Side-chain recognition of an archaeal Cdc6 C-terminal domain-containing protein by a minibinder

Target, a Cdc6 C-terminal domain-containing protein from Archaea: MGVQKDAGELLLFFYDMLVNKGESTVGTQEVLTETNWDGKRINFAYNYLNDLGILKSGGGCGNIKSAQIFFVMRLLPNGINIIENQPEFKRNFGFEVNLGLIKFSWGLSEK

Starting binder, 64 residues in three helices: MSREEFFYQIEEMIEDSPRAAKKMLRELEEMRENASDPDDPEQYEIIEELREMVRELIRELERQ

Computed backbone of the complex, before any changes:
């Protein structure tokens, strides 16, 4: 229940960083800093996304604050398609989003 | 996954995207600064090994 929603939120964070902001990679330290999640929560969400086969990433050796160290290079096409199709996103992660109006727990300011 | 598999993955990522290497290094440096957990002394060692590996790979790419 909580892992599914957390995975969806983490996927939206990766999309924002990699697609909207054009970052070359997104790693564990950025997730820790921006979400204020503990390491176990990050691990469950990341493993969920990785098991869906929608991330191009490397990781799994070492940790920082109990979160496994990873670097995500990009979202695979299936991951982007899931995000940009609201019914598909809801089916996979259990909640609805509007990409233009999303307010994440990590403090985005939007009108 | 093993240290060796992770090392190999990072090498491939850097060869595919040299810009990613410099950002990885910055993140590892920040992780090192935050790796003062007294309950996990190996945490610092592993982060430092990863950081040194990425620095060396960057140096190799810049020898062009």
């Amino acid at each position: 229940m909580g892992v599914q929603k957390d995975a969806g939120e983490l996927l939206l964070f990766f999309y924002d960083m990699l697609v909207n902001k054009g970052e070359s990679t997104v790693g564990t330290q950025e997730v820790l800093t921006e979400t204020n999640w503990d390491g176990k929560r990050i691990n469950f969400a990341y493993n969920y996304l990785n098991d869906l086969g929608i991330l191009k990433s490397g990781g799994g050796c070492g940790n920082i604050k109990s979160a496994q160290i990873f670097f995500v290079m990009r979202l695979l096409p299936n991951g982007i398609n899931i995000i940009e199709n609201q019914p598909e996103f809801k089916r996979n992660f259990g909640f609805e989003v509007n990409l233009g109006l999303i307010k994440f727990s990590w403090g985005l300011s939007e009108k | 996954m093993s240290r060796e598999e992770f090392f190999y993955q990072i090498e491939e990522m850097i060869e595919d995207s040299p810009r990613a290497a410099k950002k990885m290094l910055r993140e590892l440096e920040e992780m090192r600064e935050n790796a003062s957990d007294p309950d996990d002394p190996e945490q610092y060692e592993i982060i430092e090994e990863l950081r040194e590996m990425v620095r060396e790979l960057i140096r190799e790419l810049e020898r062009q």

The site on the target comprised a stretch from Glu23 to Glu30, strands bearing Lys56 to Gly59, Phe71 and Met73, and a loop running from Gly60 through Cys61, Asn63 and Ile64 to Ile69. All structures and binding outcomes were computed rather than measured. Each trial edited the best design so far, called the parent.

Trial 1. E30I, N34T and Q43L altered three polar binder residues. In helix 2, Glu30 had rested against the target's Gln29 and Asn34 had hydrogen-bonded to it; in helix 3, Gln43 had bonded to the target's Asn63 and touched Ile64. The variant's predicted affinity was lower than the parent's. Ile30 still met Gln29 and Leu43 lay against Ile64 and Ile69, but both hydrogen bonds were gone, a plausible cost.

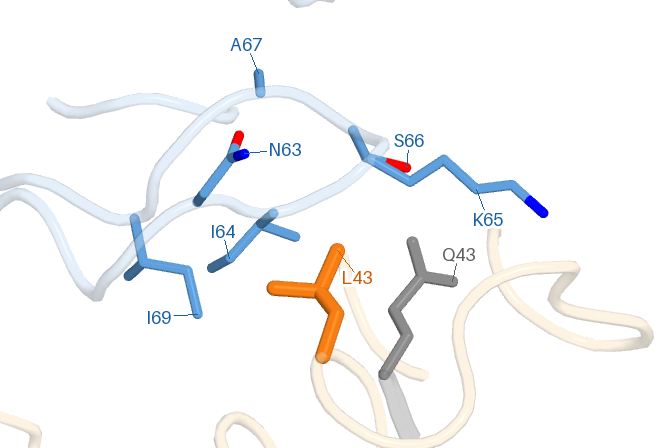
Q43L beside Asn63, Ile64 and Ile69, with the old side chain gray, the new one orange and target residues blue. Each close-up shows one of several predicted models, with close polar atoms joined by dashes; a bond that most other predictions lack is treated as absent in the text.

Trial 2. E27K and L28P fell in helix 2. Binder Glu27 had hydrogen-bonded to the backbone of the target's Gly27, Gln29 and Glu30, and both it and Leu28 had touched Phe71. These edits made for a far worse predicted binder, with no reliable docking position. Lysine cannot accept hydrogen bonds as a carboxylate does, and proline probably disrupted the helix.

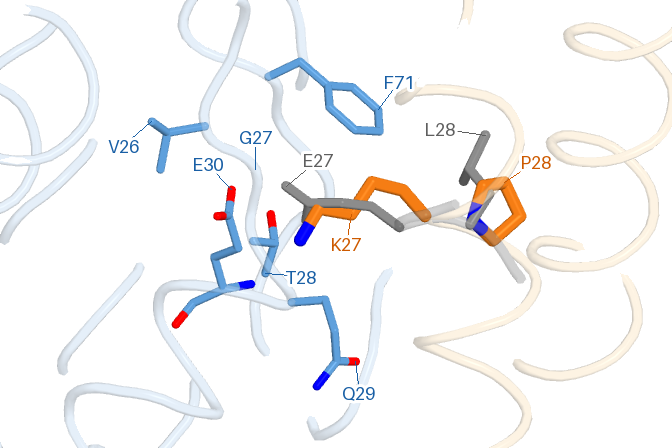
E27K and L28P laid onto the parent's pose, near target Gly27, Gln29, Glu30 and Phe71.

Trial 3. F6Y was paired with Q43K. Phe6, in helix 1, had covered the target's Gly58, Gly59, Cys61, Ile69 and Phe71, while Gln43 had bonded to Asn63. On assessment, the variant was predicted to underperform the parent badly. Tyr6 touched only Gly59 and Cys61, and Lys43 bonded to the backbone of target Ala67 instead. A hydroxyl on a largely nonpolar surface or the lost Asn63 link could have been responsible.

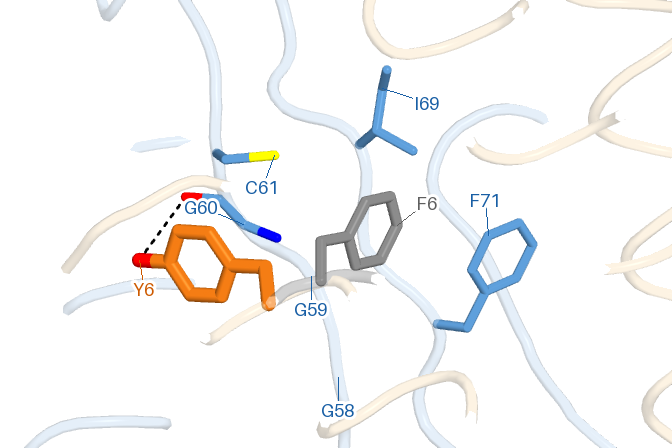
F6Y beside target Gly58, Gly59, Cys61, Ile69 and Phe71.

Trial 4. P18L in helix 2 accompanied E45D and L57V in helix 3. None of the old residues had steadily touched the target. Computed affinity was far lower than the parent's, and no dependable complex emerged. Contacts did not explain this; the fold may have suffered, since aspartate and valine favor helices less than glutamate and leucine do.

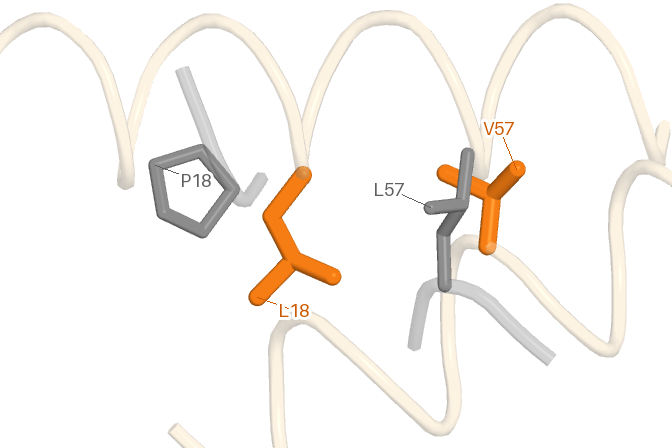
L57V and P18L laid onto the parent's pose, with no target residue close enough to be drawn.

Trial 5. R19A and E27P changed helix 2, where Arg19 had leaned on the target's Ser24 and Glu27 had bonded to the target backbone. The pair gave a much worse binder in the model. Ala19 only grazed Ser24. Pro27 touched the target's Glu30 and Phe71 without hydrogen bonding, and binder Lys23 lost its hold on Thr25. A proline in mid-helix was the likelier cause.

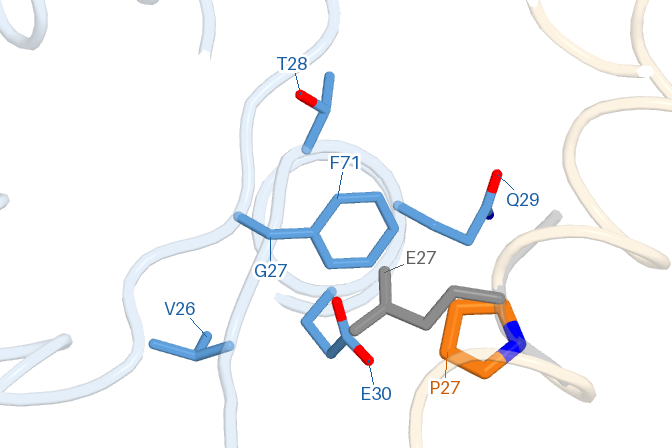
E27P beside target Gly27, Gln29, Glu30 and Phe71.

Trial 6. F6L, A20V and L28F resized three nonpolar residues. Phe6 had spanned the target's glycine-rich strand and Cys61, Ala20 had sat against Thr25 and Met73, and Leu28 against Phe71. The variant was predicted to fall far short of the parent and could not be placed with confidence. Shrinking one side chain while enlarging two may have spoiled the fit, though all stayed hydrophobic.

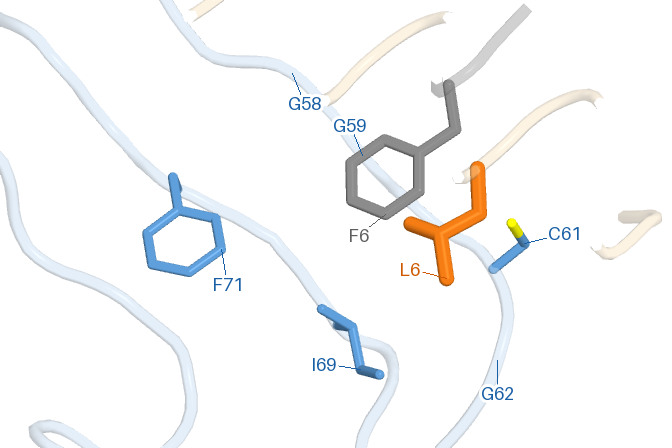
F6L near target Gly58, Gly59, Cys61 and Phe71.

Trial 7. I10Y, A20L and L28M were made together. Ile10, in helix 1, had just reached the target's Phe71; Ala20 had touched Thr25 and Met73, and Leu28 had touched Phe71. Expected affinity was lower than the parent's. Yet Tyr10 hydrogen-bonded to Ser57 and the nearby target backbone, Leu20 added Ser24, and Met28 kept Phe71. Binder Phe6 lost Gly58 and Gly59, so the added bulk may have displaced an existing contact.

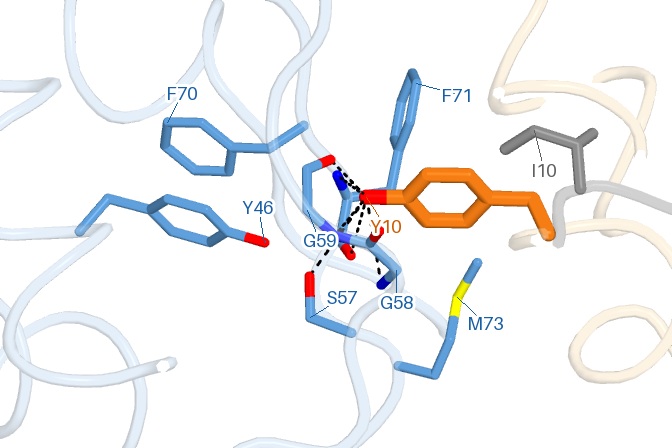
I10Y beside target Ser57, Gly58, Gly59, Phe71 and Met73.

Trial 8. L28E and E30L exchanged nonpolar and acidic character in helix 2, where Leu28 had touched the target's Phe71 and binder Glu30 had touched Gln29. The exchange made for a far worse predicted binder, whose placement was uncertain. The likelier penalty was burying a carboxylate against an aromatic ring, which repays little of the cost of shedding water.

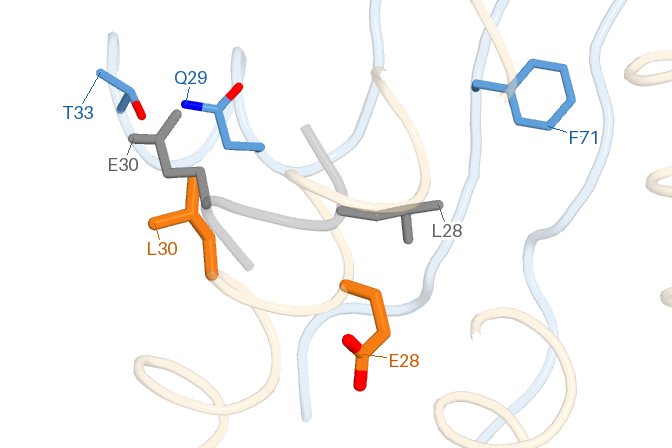
E30L and L28E near target Gln29, Thr33 and Phe71.

Trial 9. F6Y, R19G and E27R replaced the binder's ring over target Gly59 and Cys61, its contact with Ser24 and its backbone-bonding glutamate. The variant greatly underperformed the parent in the prediction, and no trustworthy arrangement was found. Glu27 had lain close to the target's like-charged Glu30, but reversing the charge brought no evident benefit in this company. Glycine may also have loosened helix 2.

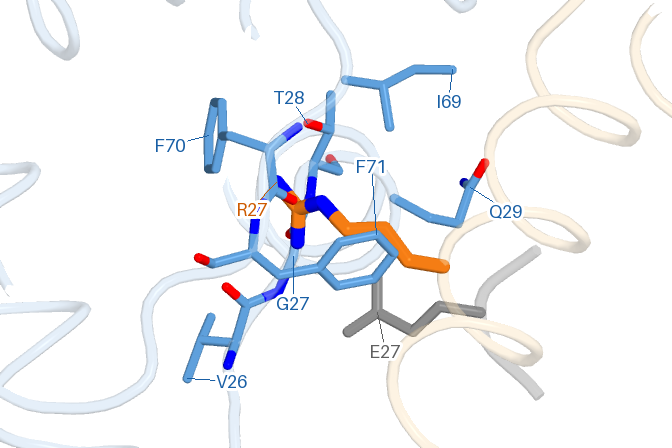
E27R laid onto the parent's pose, near target Gly27, Thr28, Gln29 and Phe71.

Trial 10. M13L in helix 1 joined R19P and K22R in helix 2. Met13 had touched the target's Ser57, Phe71 and Met73, Arg19 had touched Ser24, and Lys22 had no lasting contact. Predicted affinity was higher than the parent's, and all three edits were carried forward. Leu13 lay against Lys56, Ser57 and Met73, and binder Met24 also reached Met73. Pro19 only brushed Ser24, and Arg22 stayed clear. Leucine may have fitted the strand better, or proline may have stiffened the first turn of its helix, where it is well tolerated.

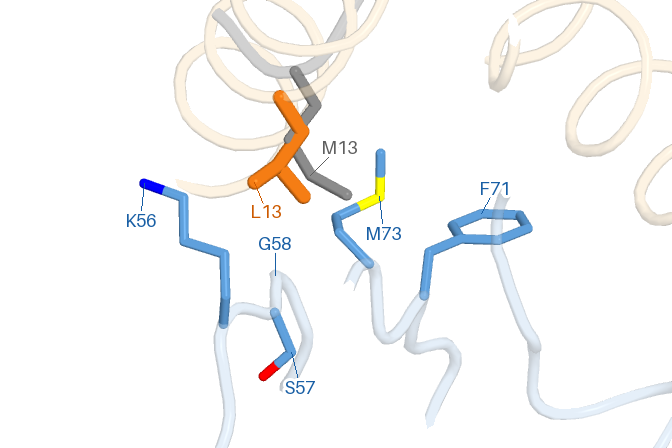
M13L beside target Lys56, Ser57, Phe71 and Met73.

Trial 11. S2T altered an N-terminal residue with no steady target contact, and E30I again replaced the glutamate beside the target's Gln29. The two made for a better predicted binder and were both kept. Thr2 skimmed Cys61 and Ile30 rested on Gln29, while binder Glu27 lost backbone bonds to Gly27 and Gln29. The contacts offered little explanation, although removing an acid near an acidic part of the target may have helped.

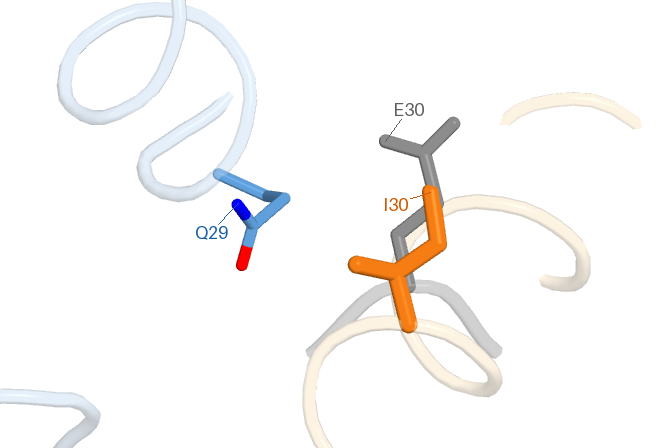
E30I beside target Gln29.

Trial 12. I46F and L50F enlarged residues one turn apart in helix 3. Ile46 had touched the target's Gly62, and Leu50 had scarcely reached Ile69. The variant was predicted to outperform the parent and replaced it. Phe46 covered Cys61, Gly62 and Ile69, and Phe50 met Ile69 and Phe71, although binder Phe6 gave up Ile69. Together the rings probably filled space that the smaller side chains had left open.

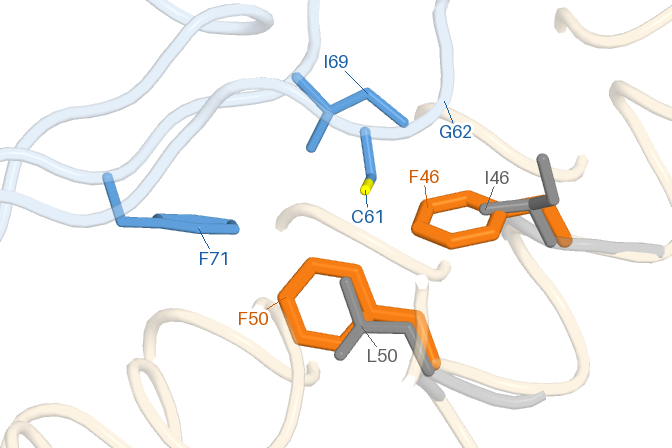
I46F and L50F beside target Cys61, Gly62, Ile69 and Phe71.

Trial 13. F6I and L13H changed helix 1, where Phe6 had lain on the target's Gly59 and Cys61, and Leu13 on Lys56, Ser57 and Met73. Modelled affinity was far lower than the parent's, with no well-defined complex. Isoleucine lacks a flat face to lay over glycine, and polar histidine may have suited Met73 poorly.

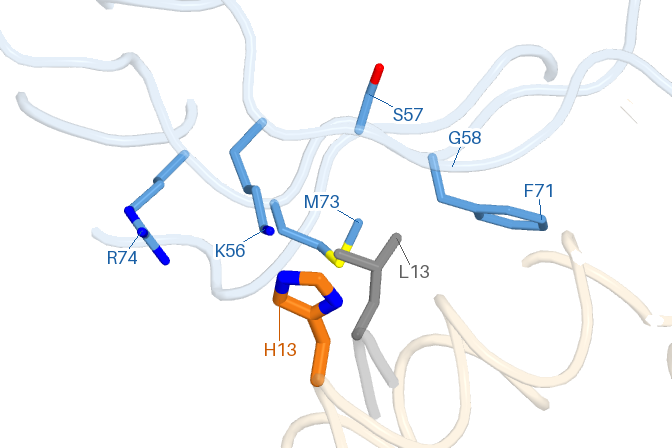
L13H near target Lys56, Ser57, Phe71 and Met73.

Trial 14. R3M replaced a helix 1 residue at the fringe of the target's Cys61, and F46A removed the ring over Cys61, Gly62 and Ile69. The result was a much worse predicted binder. Met3 remained marginal, Ala46 made no sustained contact, and binder Phe50 traded Phe71 for Cys61. The gap left at position 46 was the probable cause.

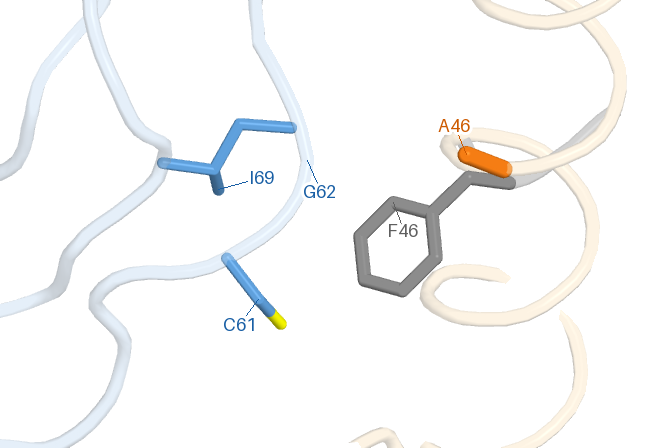
F46A beside target Cys61, Gly62 and Ile69.

Trial 15. F6V and F46E replaced two rings that had shared the target's Cys61, with Phe6 also on Gly59 and Phe46 on Gly62 and Ile69. The variant was computed to perform far below the parent. Val6 retained only Cys61 and Glu46 only Gly62. A new salt bridge from binder Glu12 to target Lys56 apparently could not offset the lost nonpolar cover.

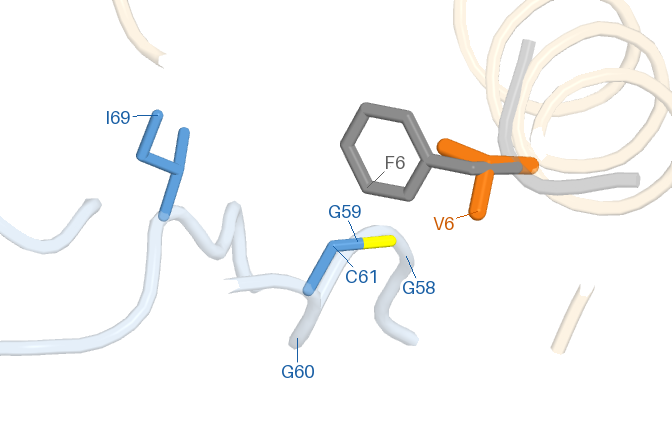
F6V beside target Gly59, Cys61 and Ile69.

Trial 16. R3A shortened the residue skirting the target's Cys61, and D40N neutralized a binder loop aspartate that had hydrogen-bonded to Asn63. Predicted affinity was much lower than the parent's. Ala3 lost touch with the target, Asn40 only grazed Asn63, and binder Phe50 left Ile69 and Phe71. Asparagine is the weaker hydrogen-bond acceptor, and losing this tether may have shifted helix 3.

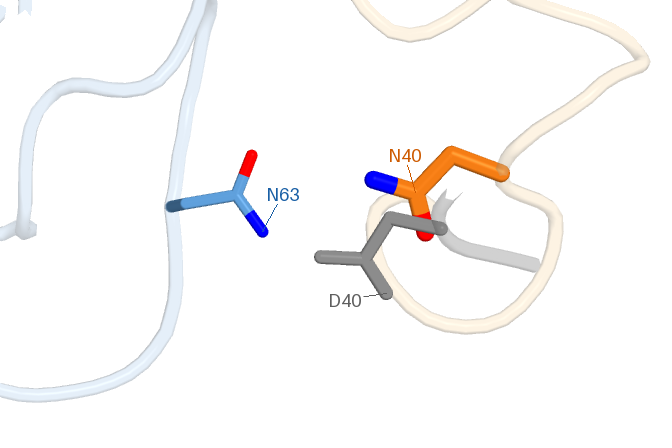
D40N beside target Asn63.

Trial 17. N34T and Q43L returned, with Ile30 now in the parent. Asn34 had lightly touched the target's Gln29 and Ile64, while Gln43 had bonded to both the side chain and backbone of Asn63 and rested on Ile64. The pair made for a far worse predicted binder. Thr34 stayed peripheral, Leu43 hardly met Asn63, and binder Asp40 also lost its bond there. Leucine cannot replace an amide's hydrogen bonds, which probably mattered in trial 1 too.

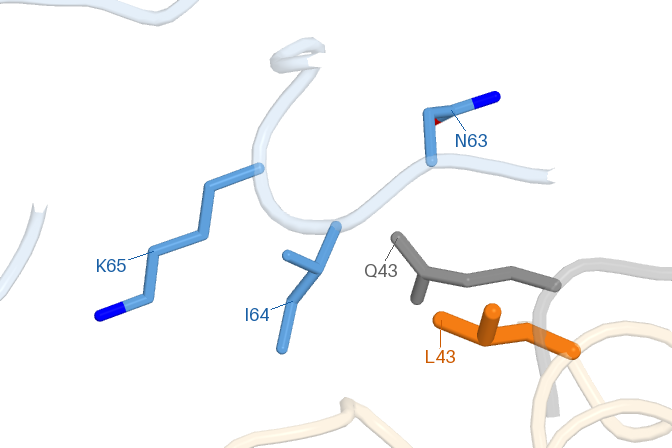
Q43L beside target Asn63, Ile64 and Lys65.

Trial 18. L13R and F50R put positive charges where Leu13 had touched the target's Lys56, Ser57 and Met73, and Phe50 had touched Ile69 and Phe71. The variant was predicted to underperform the parent severely and had no convincing bound position. Both arginines would have faced nonpolar surface, and Arg13 may also have been repelled by Lys56.

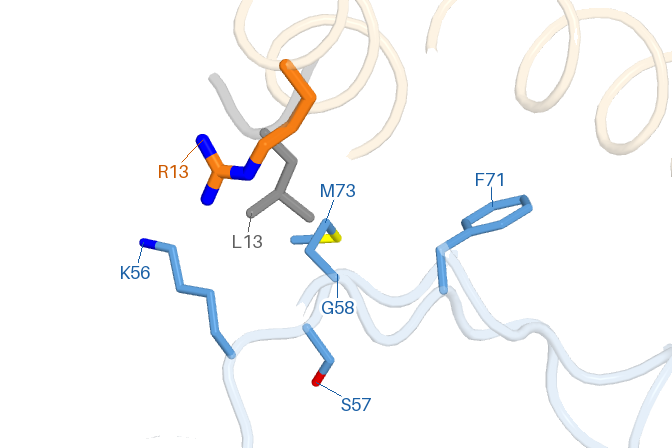
L13R near target Lys56, Ser57, Phe71 and Met73.

The best design was that of trial 12, carrying S2T, M13L, R19P, K22R, E30I, I46F and L50F. It was predicted to bind far better than the starting design, with a confidently modelled interface.

Final binder: MTREEFFYQIEELIEDSPPAARKMLRELEIMRENASDPDDPEQYEFIEEFREMVRELIRELERQ

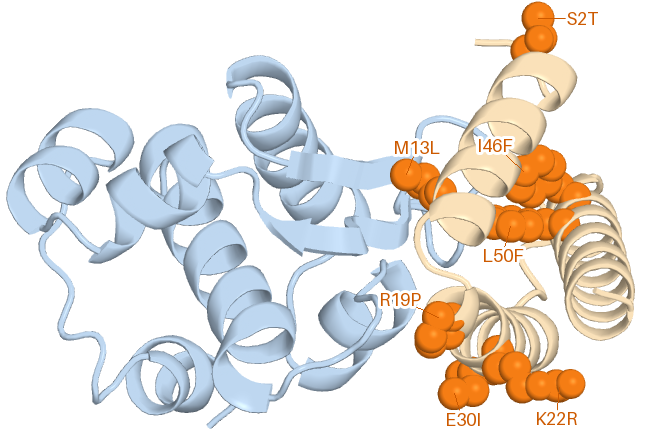
The whole final complex, with the target pale blue, the binder pale orange and side chains that differ from the start as orange spheres.

Since edits always came in groups, the preferences of single positions remain inferences. The predictions favored broad nonpolar cover of the target's Gly59, Cys61, Gly62, Ile69 and Phe71, with phenylalanine at binder positions 6, 46 and 50, supported by Met24, Leu28, Met31 and Ile47. Near the target's Met73 they favored leucine at position 13 and a small residue at 20, and against Gln29 they accommodated isoleucine at 30.

Around this core, the predictions favored keeping binder Asp40 and Gln43 as hydrogen-bond partners for the target's Asn63, and glutamate at position 27. Binder Lys23, never edited, formed salt bridges to the target's Glu23 and Glu30. The predictions disfavored variants that shrank the aromatic residues, put charge on the nonpolar patch, broke the Asn63 bonds or placed proline in the middle of helix 2.